# A nanobody against a GST N-terminal domain

This site on a GST N-terminal domain-containing protein from Actinomycetota mixes exposed aromatic and aliphatic side chains with charged ones. A binder has to cover the greasy surface while compensating any polar group it takes away from water.

Target sequence: MPKVVLYHAQGCHLCEKARAVLLETGQPFDEVDIAGDPQLEAAYREWLPVVEIDGERAFVYFVDPAAFRRKIAAQS

Starting nanobody: EVQLVESGGGLVQPGRSLTLSCAASGFTVSKYPMGWYRQAPGKQRELVAAIRSRRTLYADSVKGRFTISRDNAKNSIYLQMNSLRPEDTALYYCAAIDRYRAEIYWGQGTQVTVSS

Computed backbone of the complex, before any changes:
Amino acid sequence: MPKVVLYHAQGCHLCEKARAVLLETGQPFDEVDIAGDPQLEAAYREWLPVVEIDGERAFVYFVDPAAFRRKIAAQS
Amino acid sequence: EVQLVESGGGLVQPGRSLTLSCAASGFTVSKYPMGWYRQAPGKQRELVAAIRSRRTLYADSVKGRFTISRDNAKNSIYLQMNSLRPEDTALYYCAAIDRYRAEIYWGQGTQVTVSS
């Protein structure tokens, strides 16, 4: 099963849209709030939202639902 | 009124280079995250490169071959594409990210075709 992680922060409107897309697909995913963690801030803050699948960056800023479903299907 | 106009696409042989340009109007490119996306026939649009402030980010498939840059005086961003491969063939879109409205503004796209 593919491991999906949404990196986000409070006040990130694009992150809220990405979360809504992921929820609508029904695919389980983890959320990671980057706020206050220096390593996560340095890696993700400028690019939020970031979606990783199996540890690889799959989407930055915009999550296309069709593209997401294709990537998940390819991982199974 | 936000406008993004891409140019510089064309037909090139594998191994050659192209530079794409995106001229922006209606906003200042240095103040917004900007990026290049591409869409190959029958595939979904994917991120190629992004630039924000002094930071850049690249898709793994283009890392080391493509370079995104910004010219604030010309209010433009560029994509230098080196060592082009047939799998780089796509319609390339310039994008501006409005984090406050949670919107992405797209250009019309410029076609890049890499073929023998």

All structures and binding effects here are model predictions, and experiments might show something different. Numbering is sequential along each chain, with no antibody scheme.

At the start, the binder's CDR2 lies against target E46, W47 and R57, its framework covers target V60 and F62, and CDR3 reaches the target helix bearing H13, L14 and K17. Each variant is built on the best design so far, called the parent sequence, and compared with it.

## CDR3 between the helix and the aromatic loop

The CDR3 variant Y100D/R101T/A102G ranks worse. Of these three binder residues, only A102 makes substantial contact, resting against target H13, L14 and K17. The variant cannot be placed reliably on the target, and no single edit can be blamed.

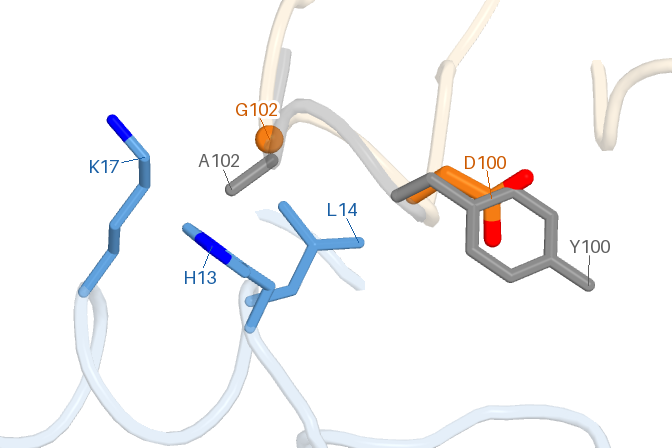
A102G and Y100D near target H13, L14 and K17, with old side chains gray, new ones orange and target residues blue. Here and below, any dashes link polar atoms that lie close in one sampled model; only those that persist from model to model count as bonds in the text.

I97Y, also in CDR3, is predicted to bind far worse. The isoleucine packs against target Y61. A tyrosine ring may be too large for that space, although there is no trustworthy model of the variant to confirm it.

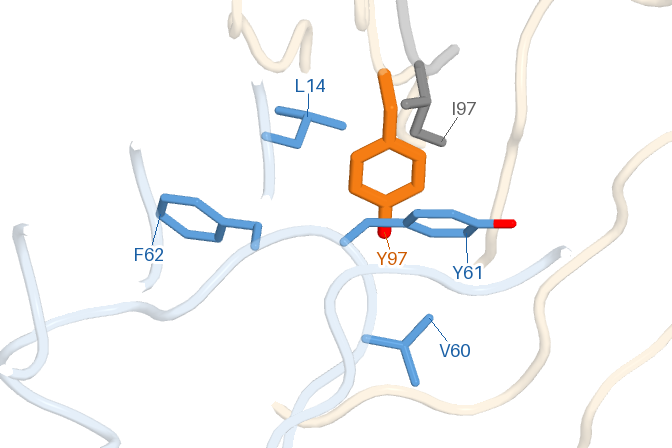
I97Y beside target L14, V60, Y61 and F62.

## CDR2 over target W47, and the flanking CDR3

In CDR2, L57A ranks far worse. The leucine spans target W47, R57 and V60, and with alanine the binding geometry becomes uncertain. A methyl group is probably too short to cover this patch.

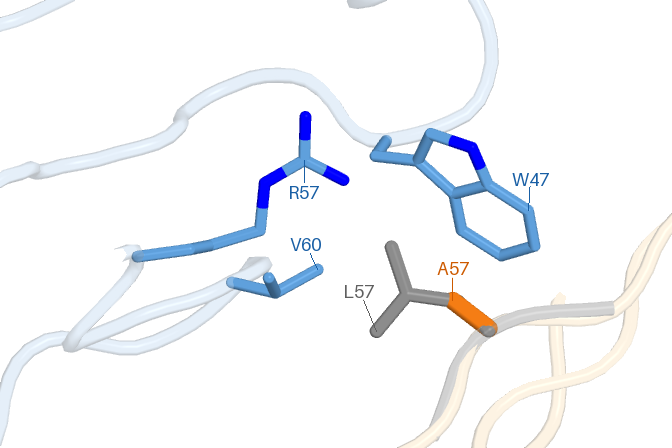
L57A with target W47, R57 and V60.

L57Y is predicted to bind worse. It too yields no dependable complex, so extra bulk appears to be no substitute for leucine's shape.

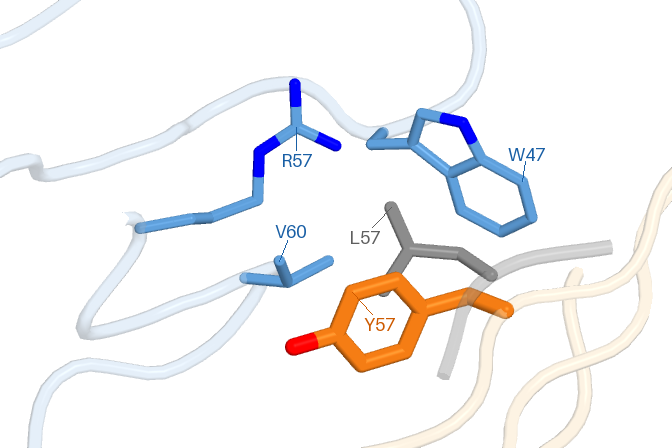
L57Y with target W47, R57 and V60.

Back in CDR3, R99L/A102G/I104E ranks far worse. It removes the alanine's methyl from the target helix and puts a charge where isoleucine met target F62, while the replaced arginine only grazed target H13 and L14. Burying a carboxylate could be costly, but the edits are not separated and the variant's placement is unclear.

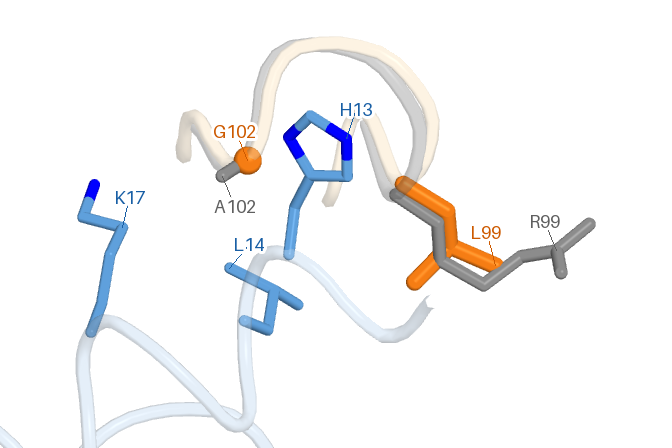
A102G and R99L near target H13, L14 and K17.

With L57M, the nanobody is predicted to bind worse. Methionine still reaches target W47, R57 and V60, but neighboring binder Y58 loses its backbone hydrogen bond to target R57. Together, the three replacements suggest that leucine's size and branching seat this stretch of CDR2.

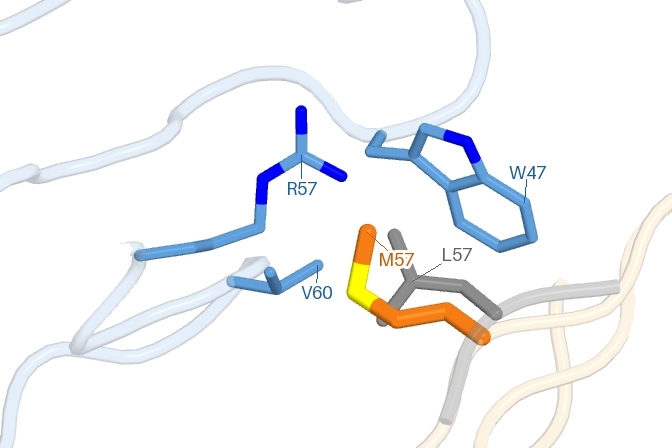
L57M against target W47, R57 and V60.

The CDR2 edit I51L leaves the ranking essentially unchanged and is not kept. Either side chain only brushes target W47, so little seems to be at stake.

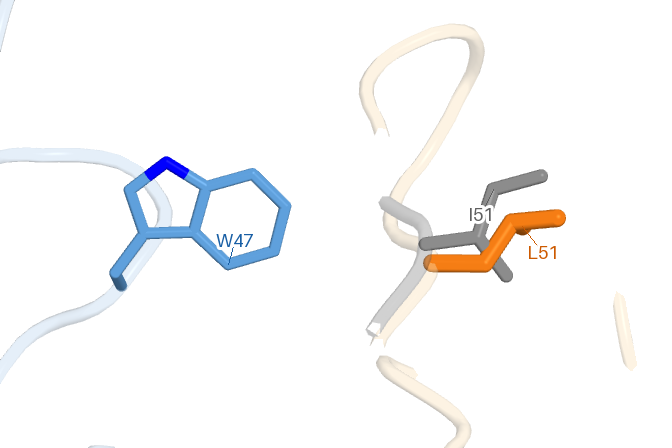
I51L near target W47.

R55G/Y100I/A102G, spanning both loops, also ranks about level. Binder R55 gives up its packing against target W47 and its hydrogen bond to the target A42 backbone, and binder R52 loses one to the target E46 backbone. In CDR3, position 100 stays peripheral and G102 keeps only a backbone bond to target K17. New contacts may offset these losses: binder R99 forms backbone-to-backbone hydrogen bonds with target H13 and L14, and binder Y37 meets target F62. The edits are not carried forward.

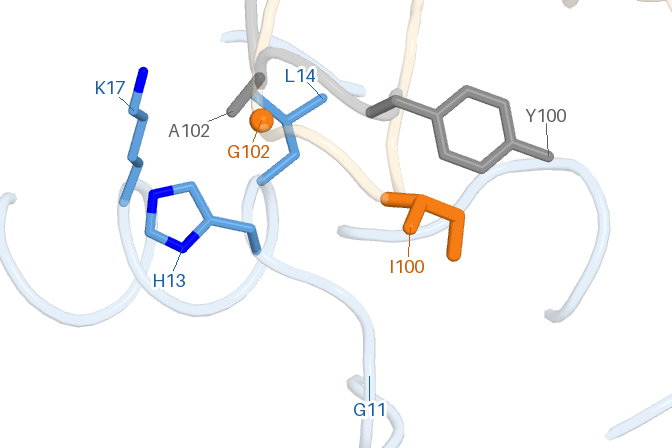
A102G and Y100I near target G11, H13, L14 and K17.

R55Y/T56P/Y100Q is predicted to bind far worse. Binder T56 and Y100 hardly reach the target, whereas R55 engages target A42 and W47. Proline might distort CDR2, but without a reliable complex that is conjecture. The starting design remains the parent sequence.

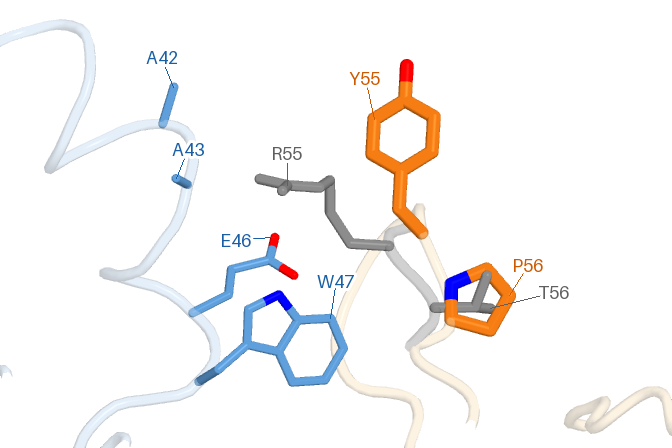
R55Y and T56P near target A42, A43, E46 and W47.

## CDR3 around target L14 and L48

R99Y ranks far better and becomes the parent sequence. Where arginine skimmed the helix, tyrosine nestles among target C12, L14, L48 and Y61 and hydrogen-bonds to the L48 backbone. Filling a hydrophobic recess while satisfying a backbone group plausibly outweighs two lost contacts, binder L57 with target V60 and binder A102 with target L14.

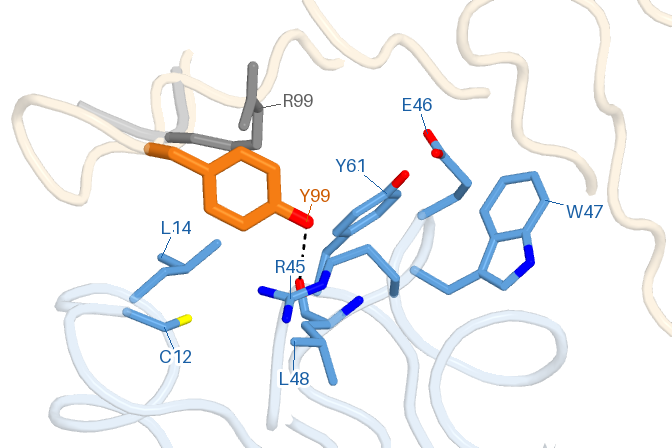
R99Y among target C12, L14, L48 and Y61.

A59Y/Y99V/E103W is predicted to bind far worse than this new parent sequence. Valine retains only target L14 of the tyrosine's partners, Y59 in CDR2 finds no stable contact, and W103 in CDR3 is as marginal as the glutamate was. Framework contacts with target V60 and F62 also lapse. Emptying the recess is a likely contributor, though it is not tested alone.

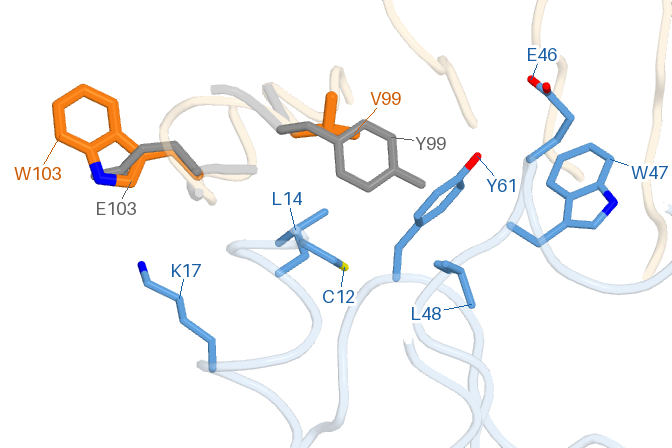
Y99V and E103W with target C12, L14, K17, L48 and Y61.

On its own, A102G ranks far worse. The backbone bond to target K17 survives, but packing against target H13 and K17 disappears, and binder I104 loses target Y61. In this parent sequence, the methyl group may both cover the helix and restrain the loop.

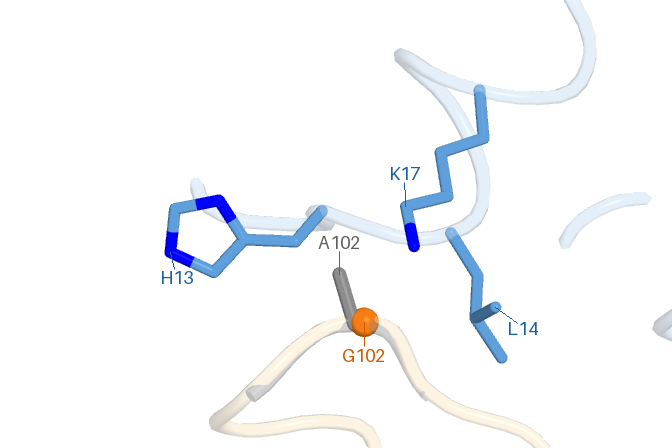
A102G beside target H13, L14 and K17.

## The target strand and the surface around E46

S53G/A59W/Y100T is predicted to bind better, and all three edits pass into the parent sequence. Binder A59 scarcely reached target R57, whereas tryptophan lies along the target strand across R57, A58, F59 and V60. Binder G53 and T100 make no persistent contact, so the broad indole is the likeliest source of the gain, though no variant isolates it.

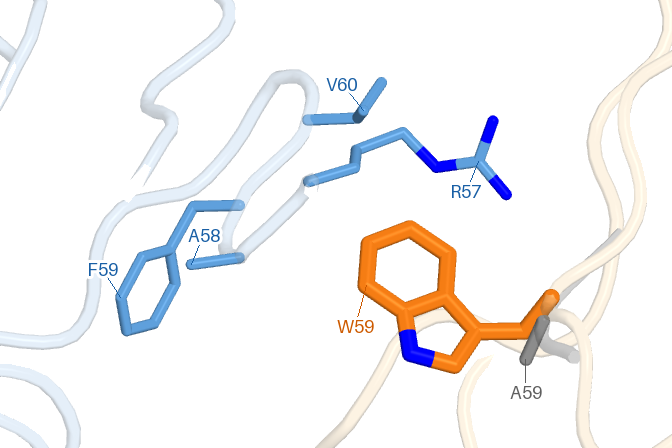
A59W along target R57, A58, F59 and V60.

Restoring arginine with Y99R ranks far worse. It touches target L14 but gives up target C12 and L48, including the hydrogen bond. Binder Y37 and I104 also lose packing against target F62 and Y61, respectively. In this loop, arginine apparently cannot fill the tyrosine's place.

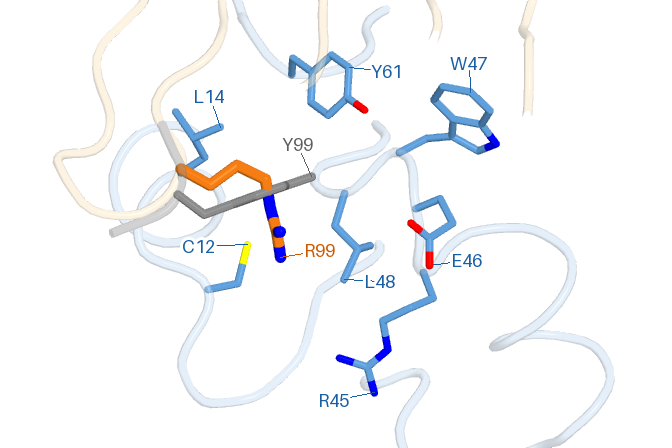
Y99R among target C12, L14, L48 and Y61.

R55W/T56M/I104V is predicted to bind worse. Tryptophan preserves the packing against target E46 and W47 but not arginine's bond to the target A42 backbone, and methionine stays at the margin. Valine only grazes target L14 and F62, where isoleucine sat against target Y61 and F62. Either loss could matter, despite an added contact between binder Y99 and target Y61.

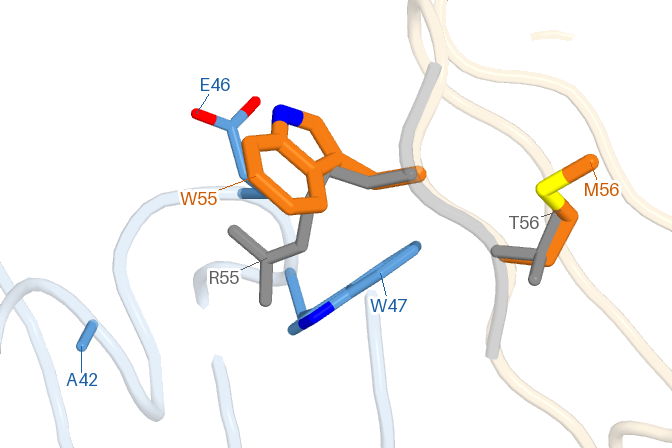
R55W and T56M near target A42, E46 and W47.

G53N/Y99R/A102G ranks better and is carried forward. Binder N53 adds a hydrogen bond to target E46, while G102 keeps the backbone bond to target K17. This time R99 packs against target L14, E46 and L48, forms a salt bridge with E46, and hydrogen-bonds to the target backbone at R45 and E46. Its own backbone pairs with that of target H13 and L14.

Two of these edits ranked far worse singly. Glycine may let CDR3 adopt a shape that arginine can exploit, with asparagine helping at target E46, but their separate shares are unknown.

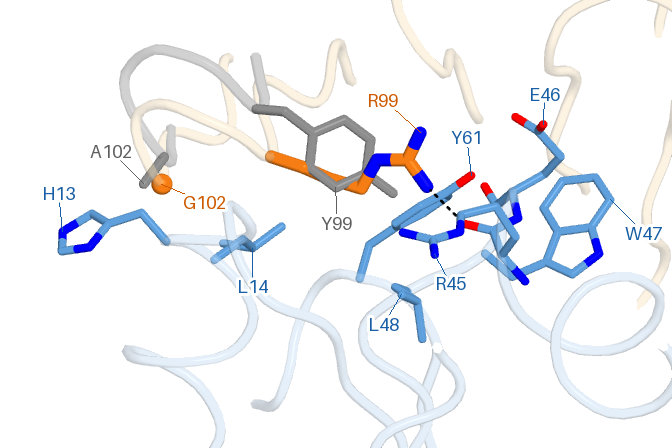
Y99R and A102G with target H13, L14, R45, E46 and L48.

## The whole interface

That last variant is the best overall. It is predicted to bind far better than the start, with a confidently modelled interface.

Final sequence: EVQLVESGGGLVQPGRSLTLSCAASGFTVSKYPMGWYRQAPGKQRELVAAIRNRRTLYWDSVKGRFTISRDNAKNSIYLQMNSLRPEDTALYYCAAIDRTRGEIYWGQGTQVTVSS

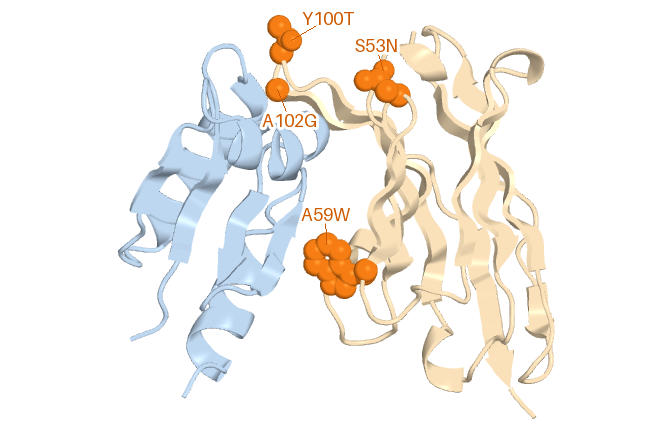
The final complex, with the target pale blue, the binder pale orange and side chains that differ from the start as orange spheres.

The predictions favor closely fitted hydrophobic side chains across the middle of the site: binder L57 on target W47, I97 on target Y61, and Y37, I104 and W106 around target F62. They also favor a design with tryptophan at binder position 59, covering the target strand. Around these sit hydrogen-bond donors, with binder R52 and N53 engaging target E46 and binder R55 reaching the target A42 backbone.

Binder positions 99 and 102 are best chosen together: either tyrosine with alanine, or arginine with glycine, which ranks highest in the company of N53. Both arrangements reach target L14 and L48 and bond to nearby backbone. The predictions argue against changing only half of either pair, replacing binder L57 or putting tyrosine at 97. Less certainly, because these edits came in groups, they disfavor proline at 56 and a shorter or charged side chain at 104.